Redesigning a minibinder against adenosylcobinamide kinase

The starting design was a 65-residue, three-helix minibinder that rested its first two helices against strands near the C-terminus of adenosylcobinamide kinase from Eubacteriales. All structures and binding effects described here were computed, not measured.

Target sequence: MNCELKNASHFITKGCLNLILIFGGAYSGKLSFVKEKFGILDEEVLTLDNIDNLEIDFSKKVINNFHMFTYKMSLENKDPLQYILENKDLFKEKIIISDDICQGIVPLKKEDRFWRENTGRCLQYISSNSKAIYRVFCGIPMVIKDDE

Starting design: SREERAREVFEELAAKFRELREEIESGGASEEVYRQYYNIQQDLREFVEEFGDEEMRREYRELMQ

In silico complex, binder last:
Amino acid sequence: MNCELKNASHFITKGCLNLILIFGGAYSGKLSFVKEKFGILDEEVLTLDNIDNLEIDFSKKVINNFHMFTYKMSLENKDPLQYILENKDLFKEKIIISDDICQGIVPLKKEDRFWRENTGRCLQYISSNSKAIYRVFCGIPMVIKDDE
Amino acid sequence: SREERAREVFEELAAKFRELREEIESGGASEEVYRQYYNIQQDLREFVEEFGDEEMRREYRELMQ
């Protein structure tokens, strides 16, 4: 498995998709911050808020509620990180907004723990491939990473 | 610096927390104020846990009394 990943990278440079990651608690004002900071129009935003339709529309610049996509994948016993790796070109230069479900009270259900693990792995990868990272606390942004 | 920014963010969160607490204590606070109050308590705890130094953790404990 590791050898196959190494061999498959012959024209993909390691680790840079020029992503921007915004994360924080539910209702922390993440989307409002993104719209103001980056001049994003409403039509440029995909909000993943319908459990019956959590497919990523790559024509949008902003993927809001990314944690819901990882939720769908986790329920289907699929690996959302593998999905990102297989679709790197489509993810390039996207703005990813996610709730931070990896913090706080440990979930009681096993399925929710799996979701938490999958989302954490995805956010770690996205962070490593982001040119800027913001954490939002009650409408207040904290810059974690910003490549000037 | 990162430390200076962390202090600024903490002071802002603490100020907002005090405002919400005062609204609740004065009575008649809306459902939205209660929701914001619960949210900011979680955000303060998480912020201090991740970015707090010893002084900020002490201030946080005093604030939550």

On binder helix 1, V9, E12 and L13 gathered around target I140, while R2 and R5 hydrogen-bonded to the target backbone. On helix 2, I40, D43, F47 and F51 covered target F137 and C138 between them, and E46 and E50 formed salt bridges with target R135.

The first mutant, D43E, lengthened an aspartate that touched target F137 and C138 and hydrogen-bonded to the C138 backbone. It was predicted to boost binding greatly and became the current lead. E43 kept that bond and reached target S28, while binder N39 gained a hydrogen bond to the backbone of target Y27. The extra methylene probably let the side chain span two target loops.

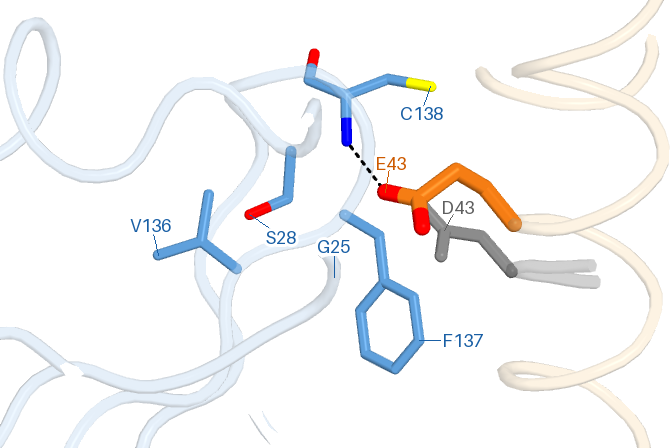
D43E is shown near target S28, F137 and C138, with the old side chain gray, the new one orange and target residues blue. Here and below, any dashes link polar atoms that lie close in one sampled model; a bond that most other predictions lack is treated as absent in the text.

Next came V9I, F51Y and M56L. V9 lay against target I140 and M142, F51 against F137, M142 and I144, and M56 had no stable contact. The mutant scored below the current lead. I9 kept both partners, but Y51 lost target I144 and binder E43 slipped off target S28; no single replacement could be blamed.

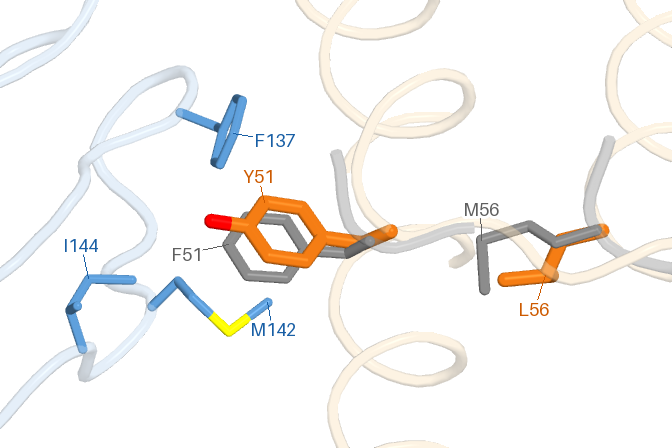
F51Y and M56L are shown with target F137, M142 and I144.

L13I, I40V and F51L altered three hydrophobic residues that together covered target F137, C138, I140, M142 and I144. They were predicted to diminish binding. I13 retained only target C138 and L51 lost I144, suggesting that the reshaped or smaller side chains filled the interface less well.

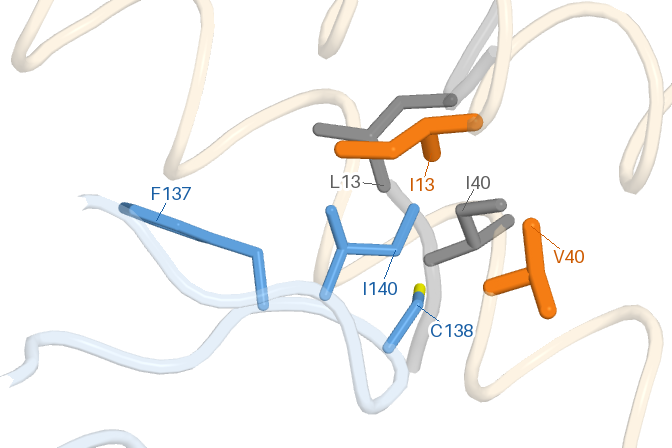
L13I and I40V appear beside target F137, C138 and I140.

E12D, L13A and E46Q changed two neighbors of target I140 and a salt-bridge partner of target R135. This mutant scored far below the current lead and could not be placed reliably. Losing both hydrophobic bulk and a charge pair may have been responsible.

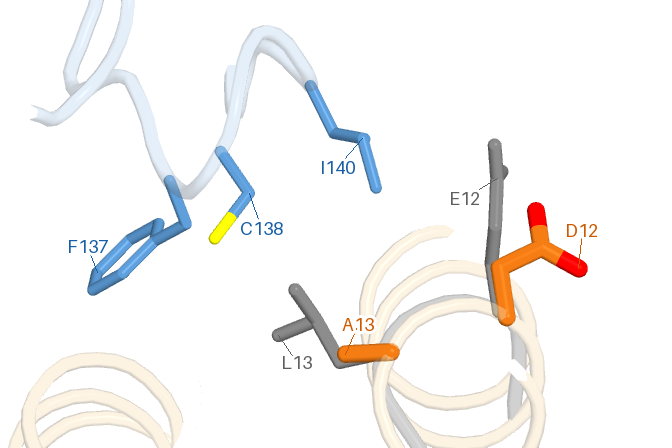
L13A and E12D are overlaid on the earlier pose near target F137, C138 and I140.

E22R, at a position without lasting target contact, was paired with F47L, which removed a ring lying on target F137 and M142. Predicted binding diminished. L47 reached only F137, and binder L13 lost that residue, so the packing appeared to rearrange around the smaller side chain.

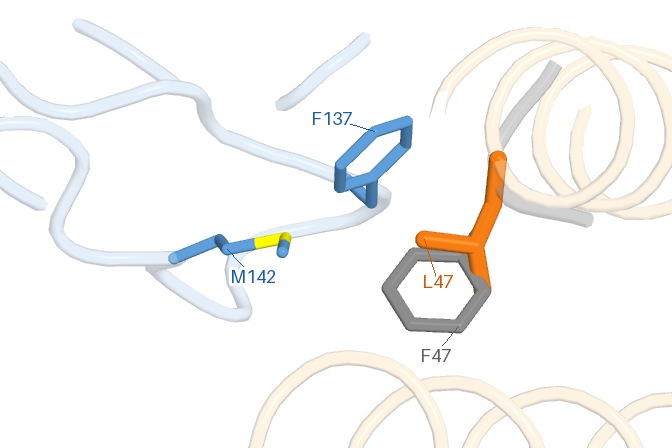
F47L is shown against target F137 and M142.

F47L was then combined with A6Q and N39H. A6 grazed target M142, and N39 bonded to the backbone of target Y27. The mutant scored far below the current lead, with no dependable pose. Crowding at position 6 or loss of the backbone bond could have contributed.

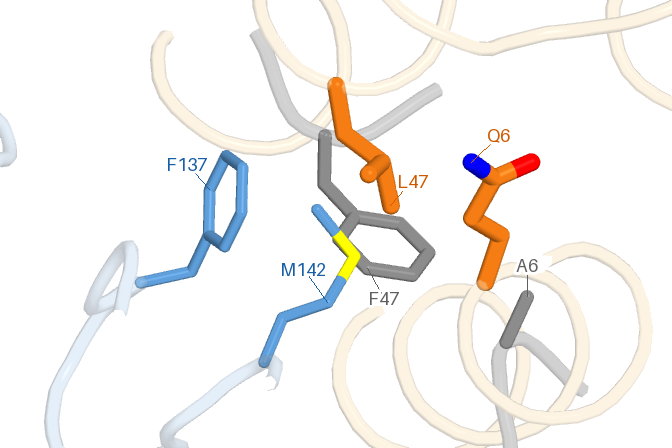
F47L and A6Q appear with target F137 and M142.

E12S, E43I and F47D replaced residues touching target I140, S28 and C138, and F137 and M142, respectively. Together they were predicted to diminish binding sharply. No convincing complex emerged, plausibly because isoleucine cannot make a side-chain hydrogen bond and aspartate suits a hydrophobic patch poorly.

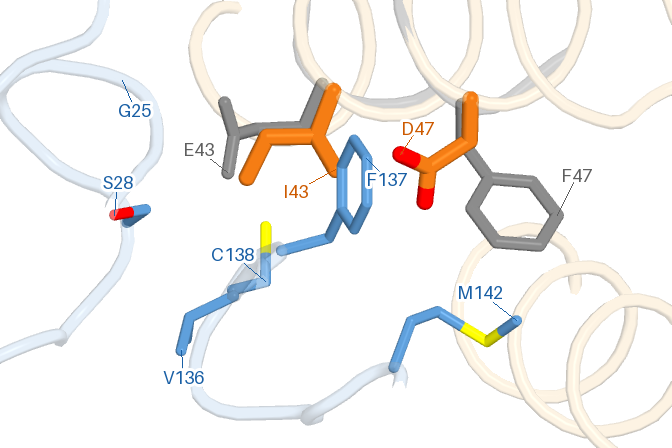
E43I and F47D are superimposed on the earlier pose by target S28, F137, C138 and M142.

E12F and R35E changed a residue resting on target I140 and one brushing target Y27. The pair scored far below the current lead. F12 still met I140, while binder L13 lost it and E35 made no stable contact. These modest shifts did not explain so large a drop.

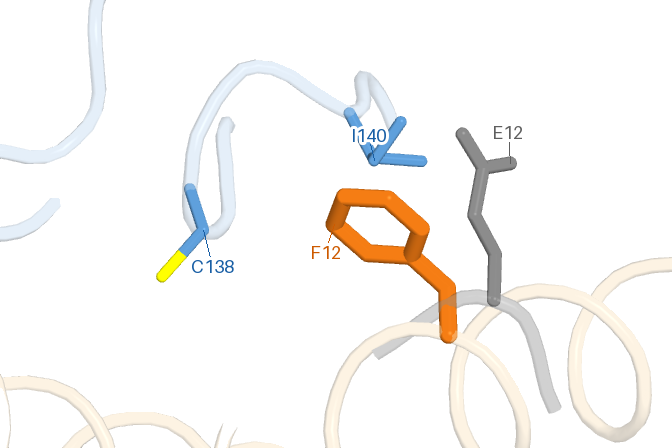
E12F is shown near target C138 and I140.

R5E, E43Y and E50D altered hydrogen bonds to the backbones of target P141 and C138 and a salt bridge to target R135. Predicted binding diminished greatly, and the pose was uncertain. A reversed charge, a bulky ring and a shorter acid may have disturbed several polar anchors at once.

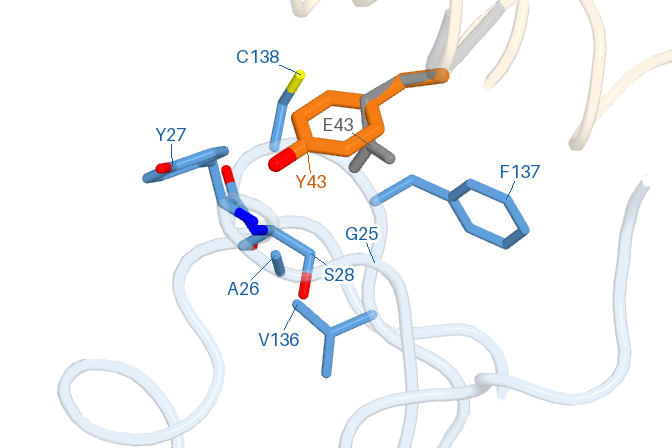
E43Y is overlaid on the earlier pose among target Y27, S28, F137 and C138.

Another mutant joined F47L to R5Q, whose arginine had touched target M142 and bonded to the P141 backbone. It scored about level with the current lead and was not kept. Q5 lay against target M142 and V143 and bonded to the V143 backbone, apparently a workable alternative, while L47 touched only F137.

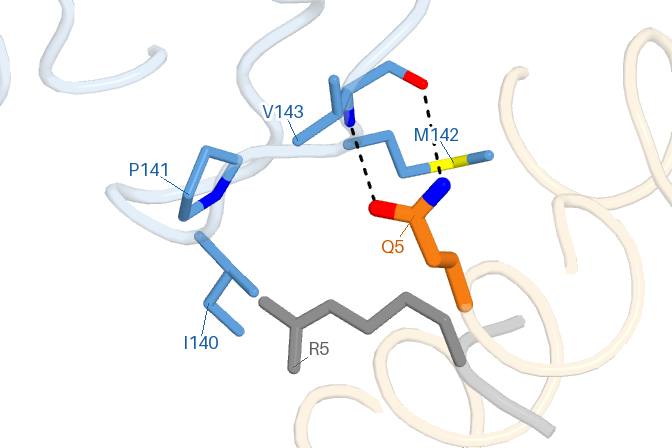
R5Q appears alongside target P141, M142 and V143.

R5V, E12D, E50A and F51T shortened residues that engaged target P141, I140, R135 and F137, among others. The set was predicted to diminish binding severely and gave no trustworthy pose. Valine and alanine could not supply the old polar interactions, and threonine probably covered much less surface than phenylalanine.

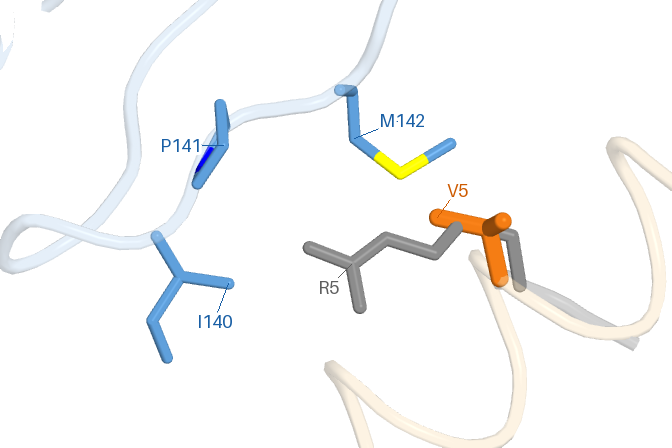
R5V is placed on the earlier pose beside target I140, P141 and M142.

F47L was also tried alone, isolating the ring that touched target F137 and M142. It scored below the current lead. L47 lost M142, and new contacts from binder V9 and E43 to target F137 evidently did not compensate. This implied that R5Q had offset the cost of F47L when the two were paired.

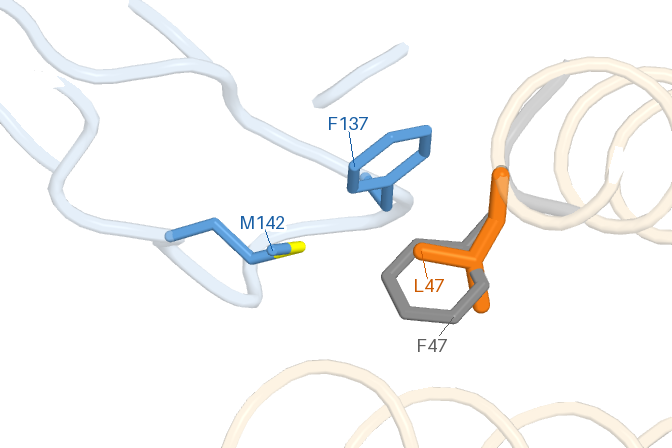
F47L is shown with target F137 and M142, the old binder laid onto the new pose.

R2M and F51Y followed. R2 only skimmed target M142, V143 and I144, while F51 sat on F137, M142 and I144. The pair was predicted to boost binding, and both entered the current lead. M2 settled on target M142, Y51 lost I144, and binder R5 moved its backbone bond to target V143. Methionine may have suited this nonpolar strand, though its effect was not isolated.

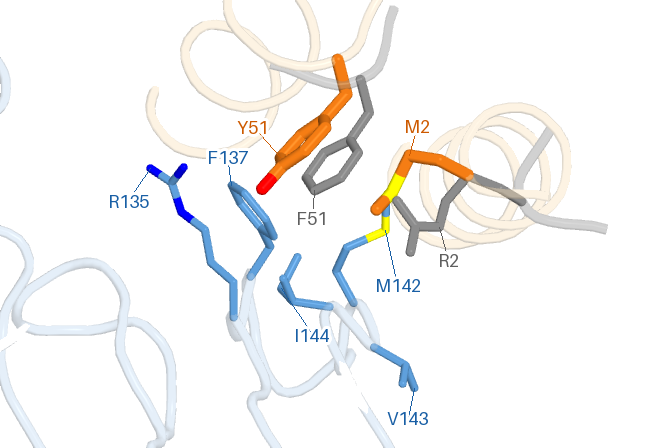
F51Y and R2M appear near target F137, M142, V143 and I144.

M2Y and E46H replaced that methionine on target M142 and a glutamate now only grazing target Q103. The mutant scored below the current lead. Y2 still touched M142, and H46 lightly met target Q103 and F137, so the contacts offered no clear explanation.

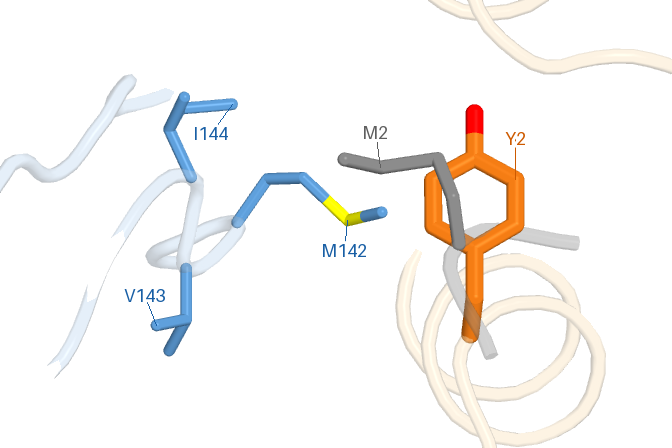
M2Y is shown beside target M142, V143 and I144.

E3Q, V9I, E12L and F47L came together. E3 had no regular partner, V9 touched target I140 and M142, E12 touched I140, and F47 touched F137. Scoring above the current lead, this mutant took its place. I9 spanned target F137, I140 and M142, L12 and L47 kept their predecessors' partners, and binder E46 regained target R135. Added hydrophobic surface on helix 1 may have complemented the smaller L47, although V9I and F47L had each appeared in lower-scoring mutants.

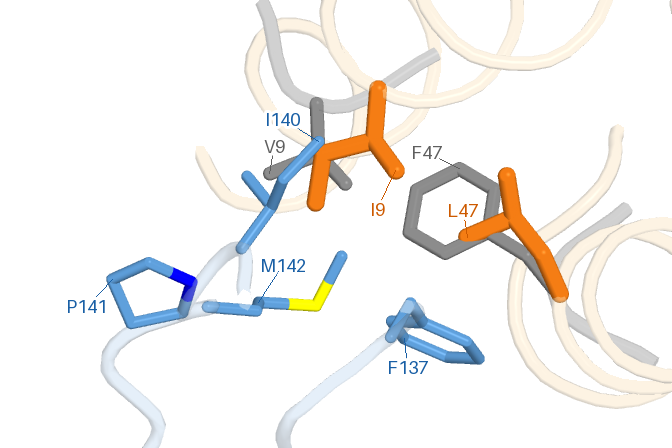
V9I and F47L are shown with target F137, I140 and M142.

M2E, I40D, E43W and Y51F changed two residues on target M142 (M2 and Y51) and two at target C138 (I40, lightly, and E43). They were predicted to diminish binding greatly, leaving the placement unresolved. Acids near nonpolar surface and loss of the E43 hydrogen bond were plausible causes.

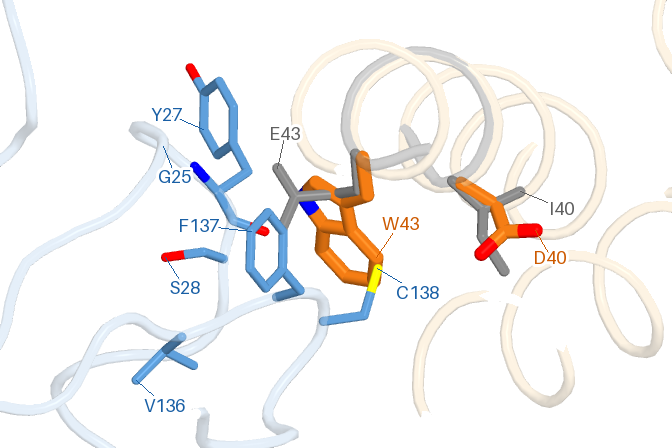
E43W and I40D are overlaid on the earlier pose near target Y27, S28 and C138.

I9L, E43K, E50L and Y51L altered packing against target F137 and M142, the bond to target C138 and a salt bridge to target R135. The mutant scored far below the current lead and had no reliable pose. Removing two acidic anchors, one by charge reversal, may have contributed.

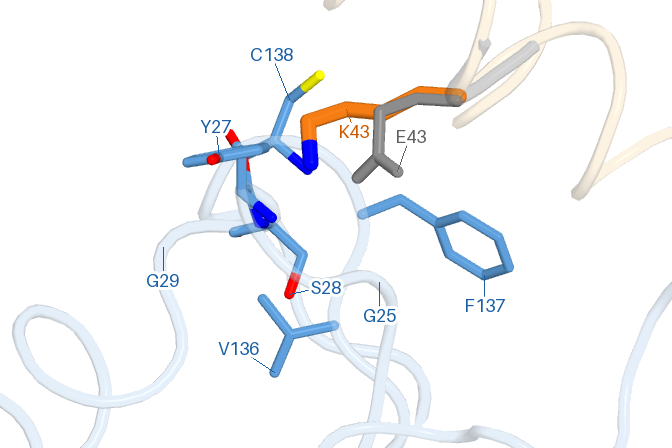
E43K is superimposed on the earlier pose by target Y27, S28 and C138.

R5Q returned with K16R and Y60F. R5 touched target M142 and bonded to the P141 backbone; K16 and Y60 had no persistent contacts. The combination was predicted to boost binding and became the current lead. Q5 again lay against target V143 and bonded to its backbone, while R16 and F60 stayed off the interface. Glutamine was a likely contributor, but indirect effects from the others remained possible.

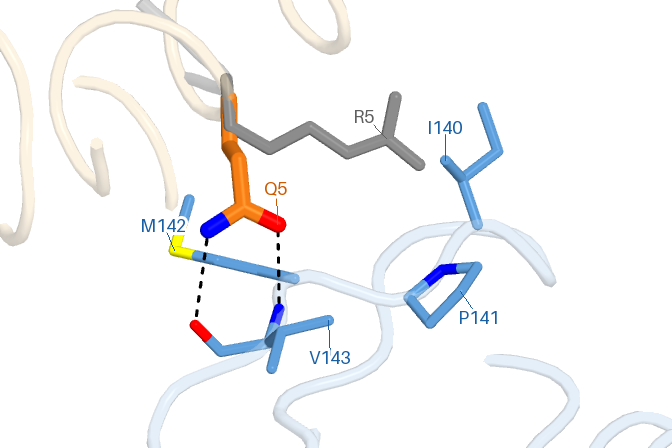
R5Q is shown next to target P141, M142 and V143.

L13W, I40A and E43K replaced three residues that all touched target C138. The mutant scored far below the current lead, and its position on the target was uncertain. Changing size and charge so drastically around one loop probably spoiled the fit.

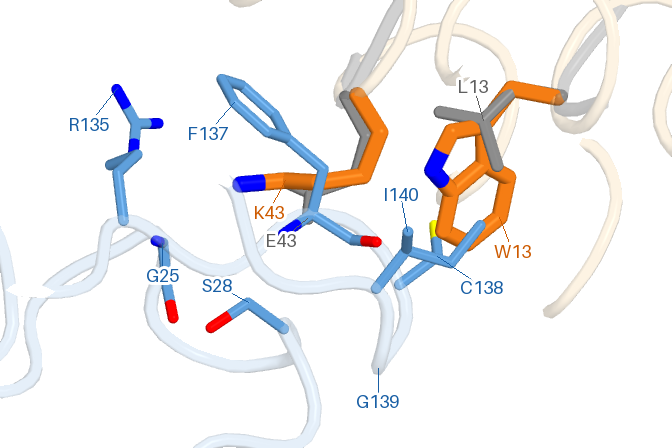
E43K and L13W are laid onto the earlier pose near target S28, F137, C138 and I140.

The best design overall carried R2M, E3Q, R5Q, V9I, E12L, K16R, D43E, F47L, F51Y and Y60F. It scored far above the starting design, with a confidently predicted interface.

Final design: SMQEQAREIFELLAARFRELREEIESGGASEEVYRQYYNIQQELRELVEEYGDEEMRREFRELMQ

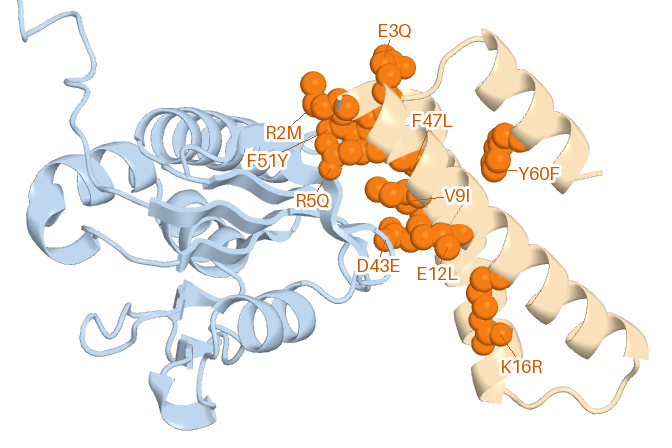
The final complex shows the target in pale blue and the binder in pale orange, with side chains that differ from the start as orange spheres.

The predictions favored hydrophobic cover over target F137, C138, I140 and M142, supplied by binder I9, L12, L13, I40, L47 and Y51. Every lead kept an aromatic ring at position 51, whereas leucine at 47 was unfavorable alone and acceptable only in combination. Around this patch they favored polar side chains of suitable reach. The best supported was glutamate at 43, bridging target S28 and C138. Binder Q5 and N39 bonded to the backbones of target V143 and Y27, and glutamates at 46 and 50 paired with target R135.

The predictions disfavored mutants with hydrophobic, aromatic or positive residues at binder position 43, aspartate at 40 or 47, or replacements of L13, E46 or E50. Each of those changes came with others, so these cautions apply more firmly to the combinations than to any single replacement.